The target was a galectin-3-like protein (isoform X1) from the caecilian Rhinatrema bivittatum, possibly a single domain of it. The site was a patch of β-strands and neighbouring loops, offering backbone for hydrogen bonding and side chains to pack against.

Target sequence: MADVQRSEYRKPLNLFMDHRIKITVVGELLVNSNRFSINLVKDDKNTALHFNPRIRDSRTIVCNTKIDGVWGQEEKQEDNVPFTSGQKFKIDIECEEDYFKVYVDGKHVVTYKARYKPMSDINFLTVTGDFTVTQASISRKY

The starting binder, a 63-residue miniprotein: METYTFTARGIVIIELPPDGLYVYPGLTEEEFDAMMAELAAEMDLPEEERAARRAARAARLRR

Predicted complex (target, then binder):
């Protein structure tokens, strides 16, 4: 099996995870997609935001937080789930002092109160599941 | 405003250190678990040592 060429992008950043950061993930749901997640992570035991759209089995968006290896209570949303299998989406996660705000194609979908603080502890963004990323970006809004 | 754009597929980790973005696309689940454990183990180290480890990891993975 051929190894995937893994590019390291390095550019000096004066970015810190704080209330001015916007994360953008662009990609496509596979046909017959069931679920995917975008995660903001400190380490293997601490996830500040698990943003988990579920599509085929139920139309829900599940958000949760993991602290010291233990997942908290799931927050579920069923009335605004703008994901369709086989379609391309732009997902923006805006960090605010006490909340994560998630937008899909410019439309607000979720506001999730941050349970894990400080946000500056977030070291990683991960994308898993039935979502093929084509572009991602991180920016400071001002 | 600076925007950092990349193409990725499969399971993706983006490391967000002060010295830049480090992108690890196309991971298997086993590779993801191993890399997350490696990255987590580095979080308590001084920044100078963490930067050196990021550089070594990047050199190893470019192959």
């Amino acid at each position: 099996m051929a190894d995937v060429q893994r590019s390291e992008y390095r550019k000096p950043l004066n970015l810190f995870m704080d209330h001015r950061i916007k994360i953008t993930v662009v990609g496509e749901l596979l046909v017959n997609s069931n679920r995917f997640s975008i995660n903001l992570v400190k380490d293997d035991k601490n996830t500040a935001l698990h943003f988990n759209p579920r599509i085929r089995d139920s139309r829900t968006i599940v958000c949760n937080t993991k602290i010291d290896g233990v997942w908290g209570q799931e927050e579920k949303q069923e009335d605004n789930v703008p994901f369709t299998s086989g379609q391309k989406f732009k997902i923006d996660i805006e960090c605010e002092e006490d909340y994560f705000k998630v937008y899909v194609d410019g439309k607000h979908v979720v506001t999730y109160k941050a349970r894990y603080k400080p946000m500056s502890d977030i070291n990683f963004l991960t994308v898993t599941g039935d979502f093929t990323v084509t572009q991602a970006s991180i920016s400071r809004k001002y | 405003m600076e925007t950092y754009t990349f193409t990725a597929r499969g399971i993706v980790i983006i490391e967000l250190p002060p010295d830049g973005l480090y992108v690890y696309p196309g991971l298997t689940e086993e590779e993801f678990d191993a890399m997350m454990a490696e990255l987590a183990a580095e979080m308590d180290l001084p920044e100078e040592e963490r930067a050196a480890r990021r550089a070594a990891r990047a050199a190893r993975l470019r192959r």

Binder strand 2 ran along target N123 to V127, strand 1 lay near target Q135 and A136, and helix 1 covered the area around target F124. Every structure and effect on binding here came from computation, not from experiment. Each round edited the current lead, the best design up to that point.

## Round 1: P18→I

With P18→I, the complex was predicted to be more loosely bound. The binder's loop proline had grazed target L13, whereas isoleucine found no steady partner, and binder L16 lost its packing against target M17. Proline restricts the backbone, so it may have helped hold this loop in shape.

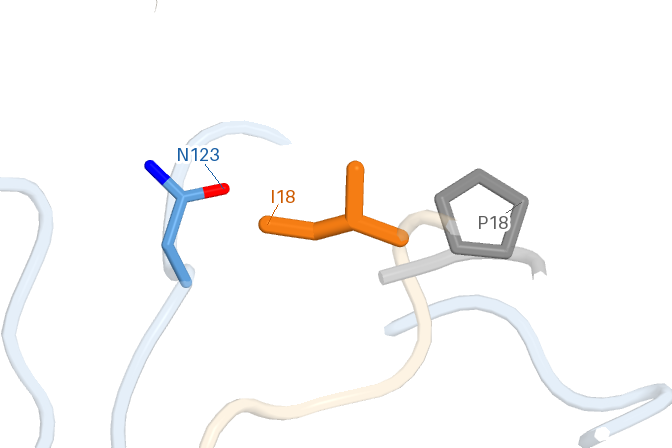
P18→I near target N123, with the old side chain in gray, the new one in orange and target residues in blue. The close-ups each come from a single predicted structure, whose polar contacts are dashed; some don't hold up in repeat predictions, and the text doesn't count them.

## Round 2: F6→R, L16→S, F32→V

The interaction made by the F6→R, L16→S, F32→V variant lost a great deal of predicted strength, and no reliable pose emerged. Binder F6 had rested on target A136, L16 on target M17, N123, F124 and I138, and F32 on target T126. Removing so much hydrophobic surface probably hurt, though no single edit could be blamed.

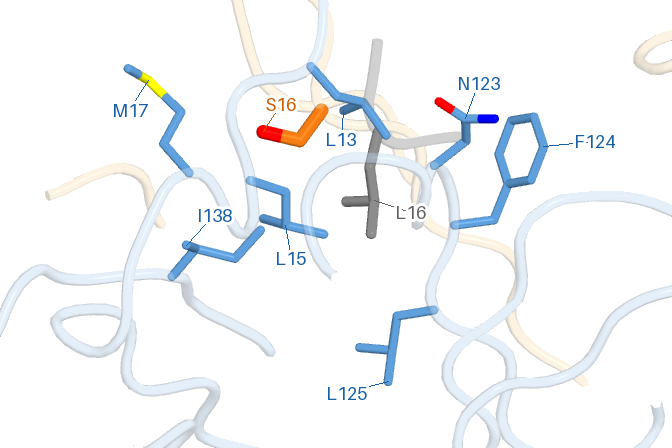
L16→S among target M17, N123, F124 and I138.

## Round 3: P18→L, M35→F, A58→Q

Predicted binding by the P18→L, M35→F, A58→Q variant trailed that of the current lead, and its placement was uncertain. Neither helix position, 35 or 58, had steadily touched the target. Losing the proline again was a plausible cause, but the other edits may have contributed.

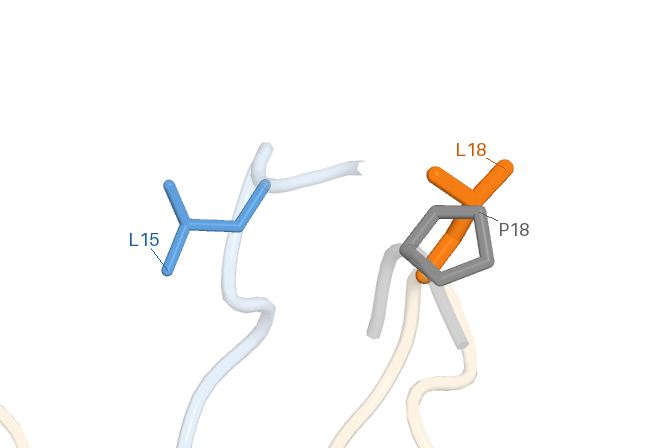
P18→L beside target L15.

## Round 4: A58→Q

With A58→Q alone, the modelled complex seemed about as tightly bound as before. Neither side chain made lasting target contact from helix 2. This suggested that the previous loss involved P18→L or M35→F. The starting design remained the current lead.

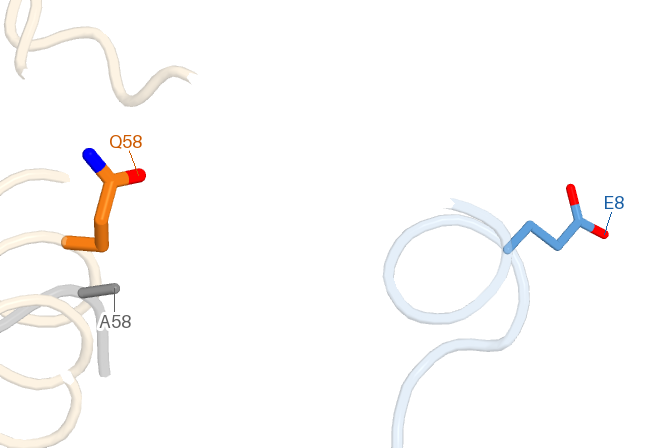
A58→Q, shown with target E8.

## Round 5: M36→F

The M36→F variant roughly kept the current lead's predicted strength. From helix 1, methionine had packed against target V41 and F124; phenylalanine kept V41 but traded F124 for D44 and T126. Binder E2 and A8 gained backbone hydrogen bonds, while binder L16 lost target M17. The changes apparently balanced out, and the edit was not kept.

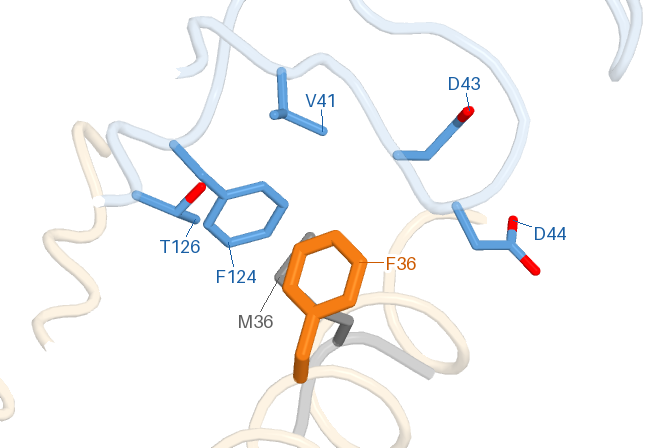
M36→F among target V41, D44, F124 and T126.

## Round 6: Y4→M, I14→W, L16→Y

Computed binding by the Y4→M, I14→W, L16→Y variant fell far behind, with no trustworthy pose. Binder Y4 had lain against target K11 and L13, while I14 and L16 had hydrogen-bonded to the backbone of target L125 and N123. Bulky rings may have crowded that strand pairing, although the edits were not tested separately.

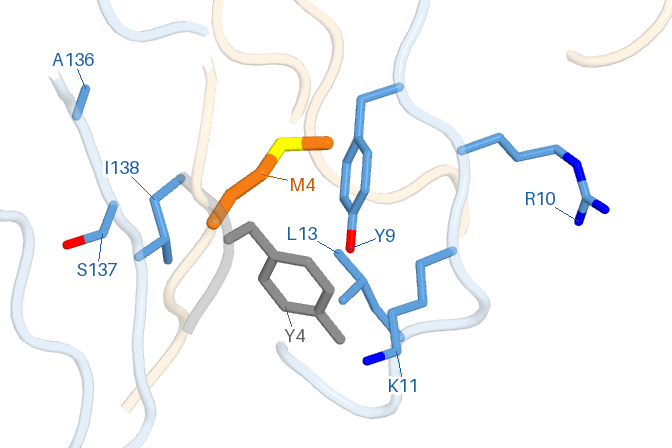
Y4→M near target K11 and L13, with the variant laid onto the earlier design's pose.

## Round 7: Y22→E

With Y22→E, the complex was predicted to be much more loosely bound, and the binder could not be placed with confidence. The strand 3 tyrosine had only brushed target E8 and Y9, too little to explain such a loss. A negative charge near target E8 may have been unwelcome, or the binder's own fold may have suffered.

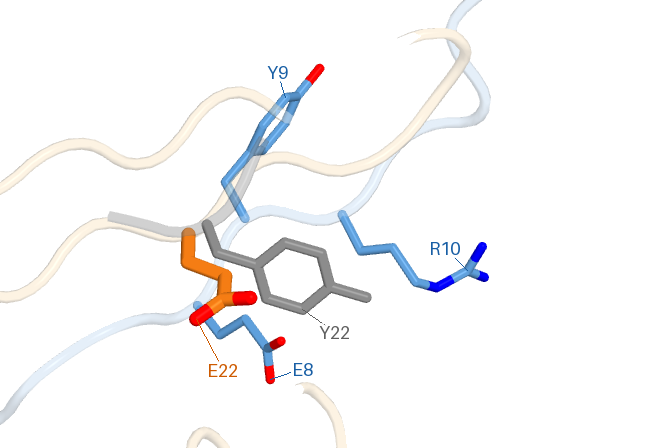
Y22→E near target E8, Y9 and R10, with the variant overlaid on the earlier pose.

## Round 8: M43→L

The M43→L variant gained predicted strength and became the current lead. Methionine in helix 1 had touched target N123, and leucine reached F124 as well. Binder L16 also picked up target L125, and binder P17 picked up target L15 and I138. Branched and less flexible than methionine, leucine probably sat more snugly beside the aromatic ring.

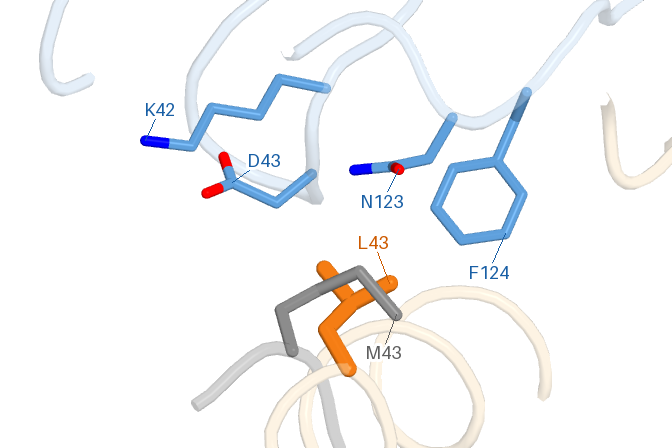
M43→L next to target N123 and F124.

## Round 9: G10→M

Modelled binding by the G10→M variant trailed far behind the current lead. The binder's loop glycine had barely met target V127. Methionine skimmed target V127 through F131 without settling, and a new backbone bond from binder E2 to target I138 did not compensate. Glycine can adopt backbone angles that strain other residues, which this loop may have needed.

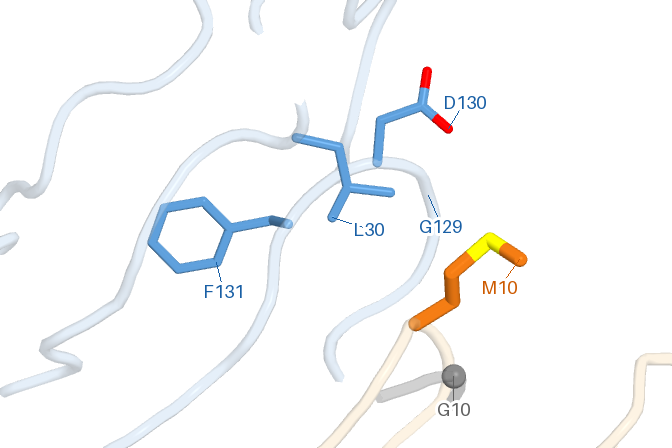
G10→M beside target G129, D130 and F131.

## Round 10: P17→T

With P17→T, the complex was predicted to be more tightly bound, and the edit was carried forward. Proline, just past strand 2, had packed against target L15 and I138. Threonine only grazed L15, and binder L16 lost target L125. The contacts therefore did not explain the gain; a more relaxed backbone at the strand's end was one possibility.

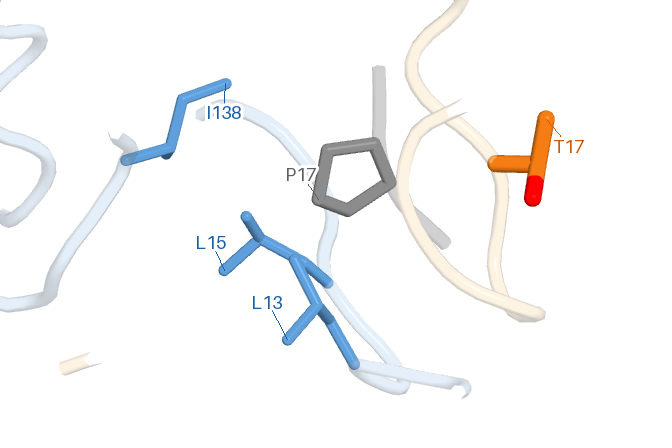
P17→T near target L13, L15 and I138.

## Round 11: Y4→Q, V12→S, Y22→R

The Y4→Q, V12→S, Y22→R variant gained computed strength and became the current lead. Binder position 4 gave up target K11 and L13 but kept its backbone hydrogen bond to target A136. Position 12 likewise kept its bond to target V127, while arginine at 22 made no steady contact.

The pose shifted: binder E2 bonded to the backbone of target I138 and binder I13 packed against target F124, while binder T5 and P25 lost target Q135 and V4. No edit could be credited alone, but tyrosine at 22 was evidently dispensable here, which fitted the idea that glutamate itself had been the trouble in round 7.

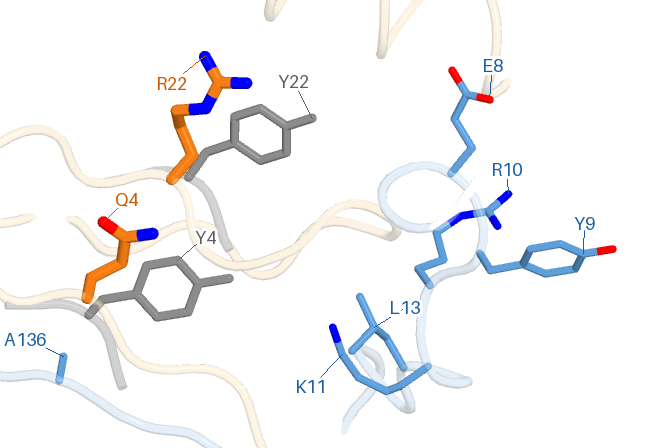
Y4→Q and Y22→R, with target E8, R10, K11, L13 and A136.

## Round 12: L43→Y

Predicted binding by the L43→Y variant fell far below that of the current lead, leaving no dependable pose. Leucine had nestled against target D43, N123 and F124. Tyrosine's long, rigid ring and polar tip probably did not fit a space that had accepted methionine and favored leucine.

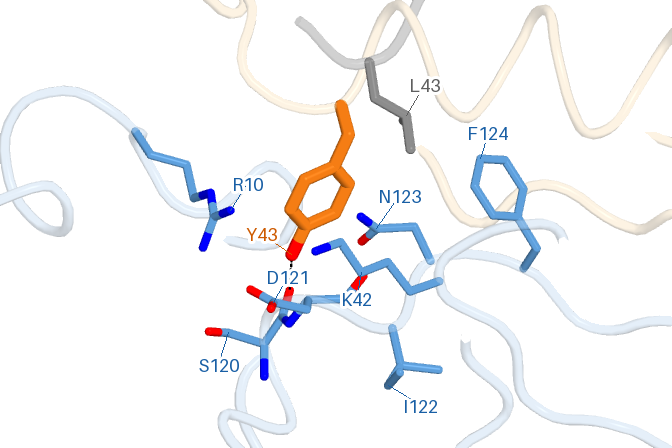
L43→Y near target K42, N123 and F124.

## Round 13: M1→S

With M1→S, the modelled complex seemed just as tightly bound, and the edit was not kept. Both residues touched target S139, so a long hydrophobic side chain apparently added little at the binder's tip.

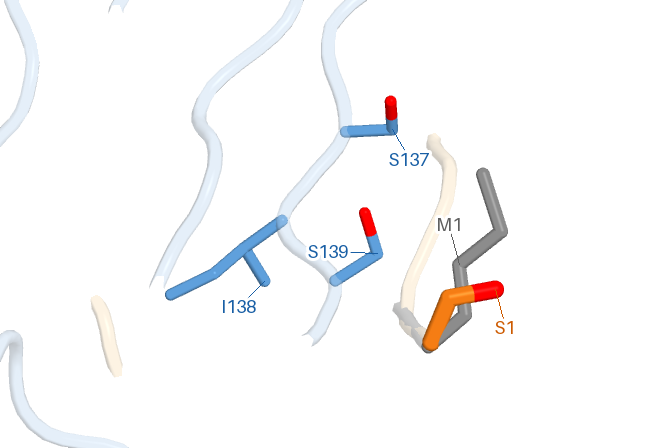
M1→S beside target S137, I138 and S139.

## Round 14: E15→D

The E15→D variant held about the same predicted strength, and the current lead stayed in place. Both acidic side chains lay against target F124 from strand 2, suggesting that this contact did not need glutamate's extra reach.

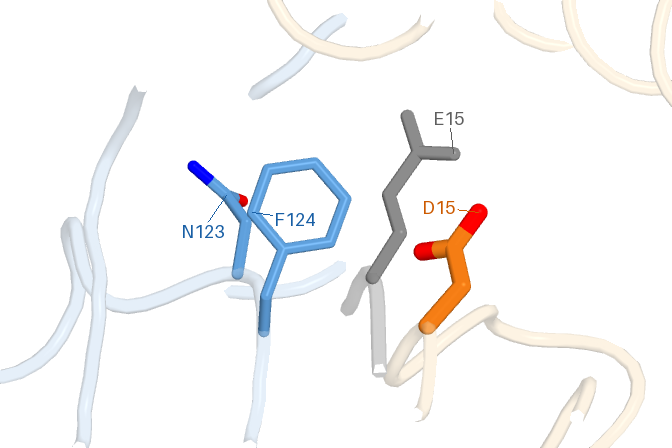
E15→D with target N123 and F124.

## Round 15: A40→Q

Computed binding by the A40→Q variant trailed that of the current lead. Alanine in helix 1 had sat against target D43 and D44. Glutamine kept both and hydrogen-bonded to the D44 backbone, but binder I13 lost target F124. The longer side chain may have gained its bond at the expense of packing nearby.

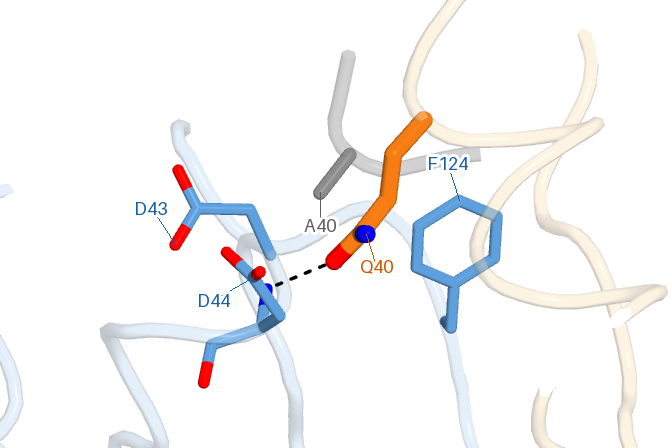
A40→Q beside target D43, D44 and F124.

## Round 16: A40→Y

With A40→Y, the complex was predicted to be more loosely bound. Tyrosine reached beyond target D43 and D44 to V41 and F124, yet binder I13 again lost F124. Two different large side chains had now come with the same loss, suggesting that alanine's small size let helix and strand pack together around that ring.

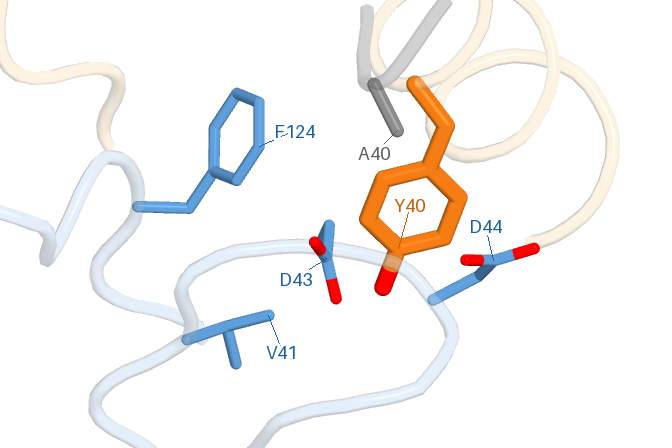
A40→Y among target V41, D43, D44 and F124.

## Round 17: E2→S, M35→V, A58→L, R62→A

The E2→S, M35→V, A58→L, R62→A variant gained predicted strength and became the current lead. In strand 1, serine kept the backbone bond to target I138 but lost glutamate's packing there, and binder L21 gained contact with target A136. The other edited positions had no steady target contact before or after. They may have acted through the binder's fold, but the contacts singled out no cause.

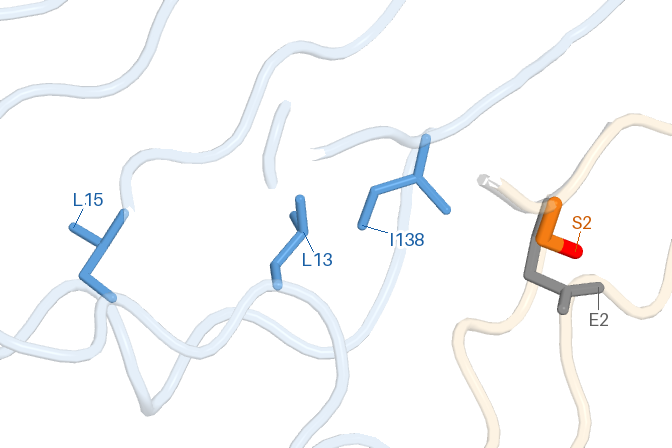
E2→S near target L13, L15 and I138.

## Round 18: L21→A

Predicted binding by the L21→A variant trailed far behind the current lead. From strand 3, leucine had covered target A136, S137 and I138, whereas alanine made no lasting contact. Its lone methyl group probably left this largely nonpolar patch unfilled.

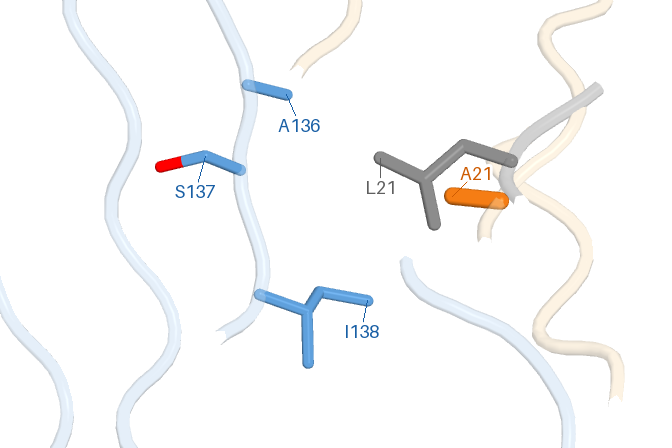
L21→A opposite target A136, S137 and I138.

## What the target wants

The best design came from round 17, with a confidently modelled interface and predicted binding far stronger than at the start. It carried E2→S, Y4→Q, V12→S, P17→T, Y22→R, M35→V, M43→L, A58→L and R62→A.

Its sequence: MSTQTFTARGISIIELTPDGLRVYPGLTEEEFDAVMAELAAELDLPEEERAARRAARLARLAR

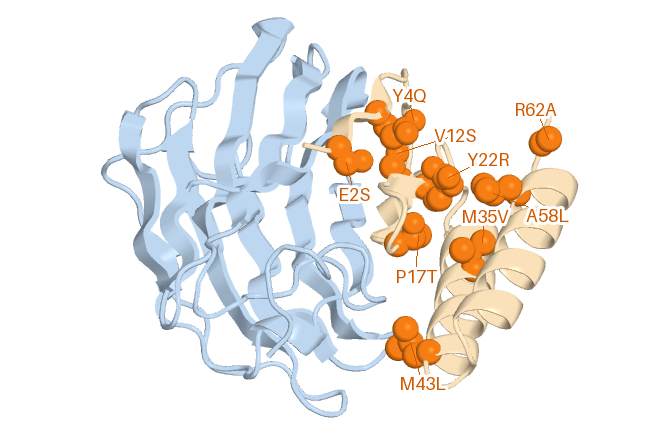
The whole final complex, with the target in pale blue, the binder in pale orange and side chains that differ from the start as orange spheres.

The predictions favored a binder that paired with two target strands through its backbone. Binder S2, Q4, F6 and A8 bonded to target I138, A136, T134 and V133, while binder S12, I14 and L16 bonded to target V127, L125 and N123. Small or polar side chains were acceptable at 2, 4 and 12. Aliphatic residues at 14 and 16 added packing, and were replaced only in combined edits that fared badly.

Around that pairing, the predictions favored medium-sized hydrophobic side chains. Binder I13, M36, L39 and L43 gathered around target F124, and binder L21 covered target A136 to I138. Leucine was the best residue tried at 43, and shrinking it at 21 was very costly. Position 40 did best as a small alanine, while the loops favored glycine at 10, threonine at 17 and proline at 18. Binder positions 1, 15 and 36 tolerated the substitutions tried.

The predictions argued against bulk at binder positions 10 and 40, tyrosine at 43 and glutamate at 22. Extra contacts alone were a poor guide: against this target, a side chain that touched more could still leave the complex with weaker predicted binding.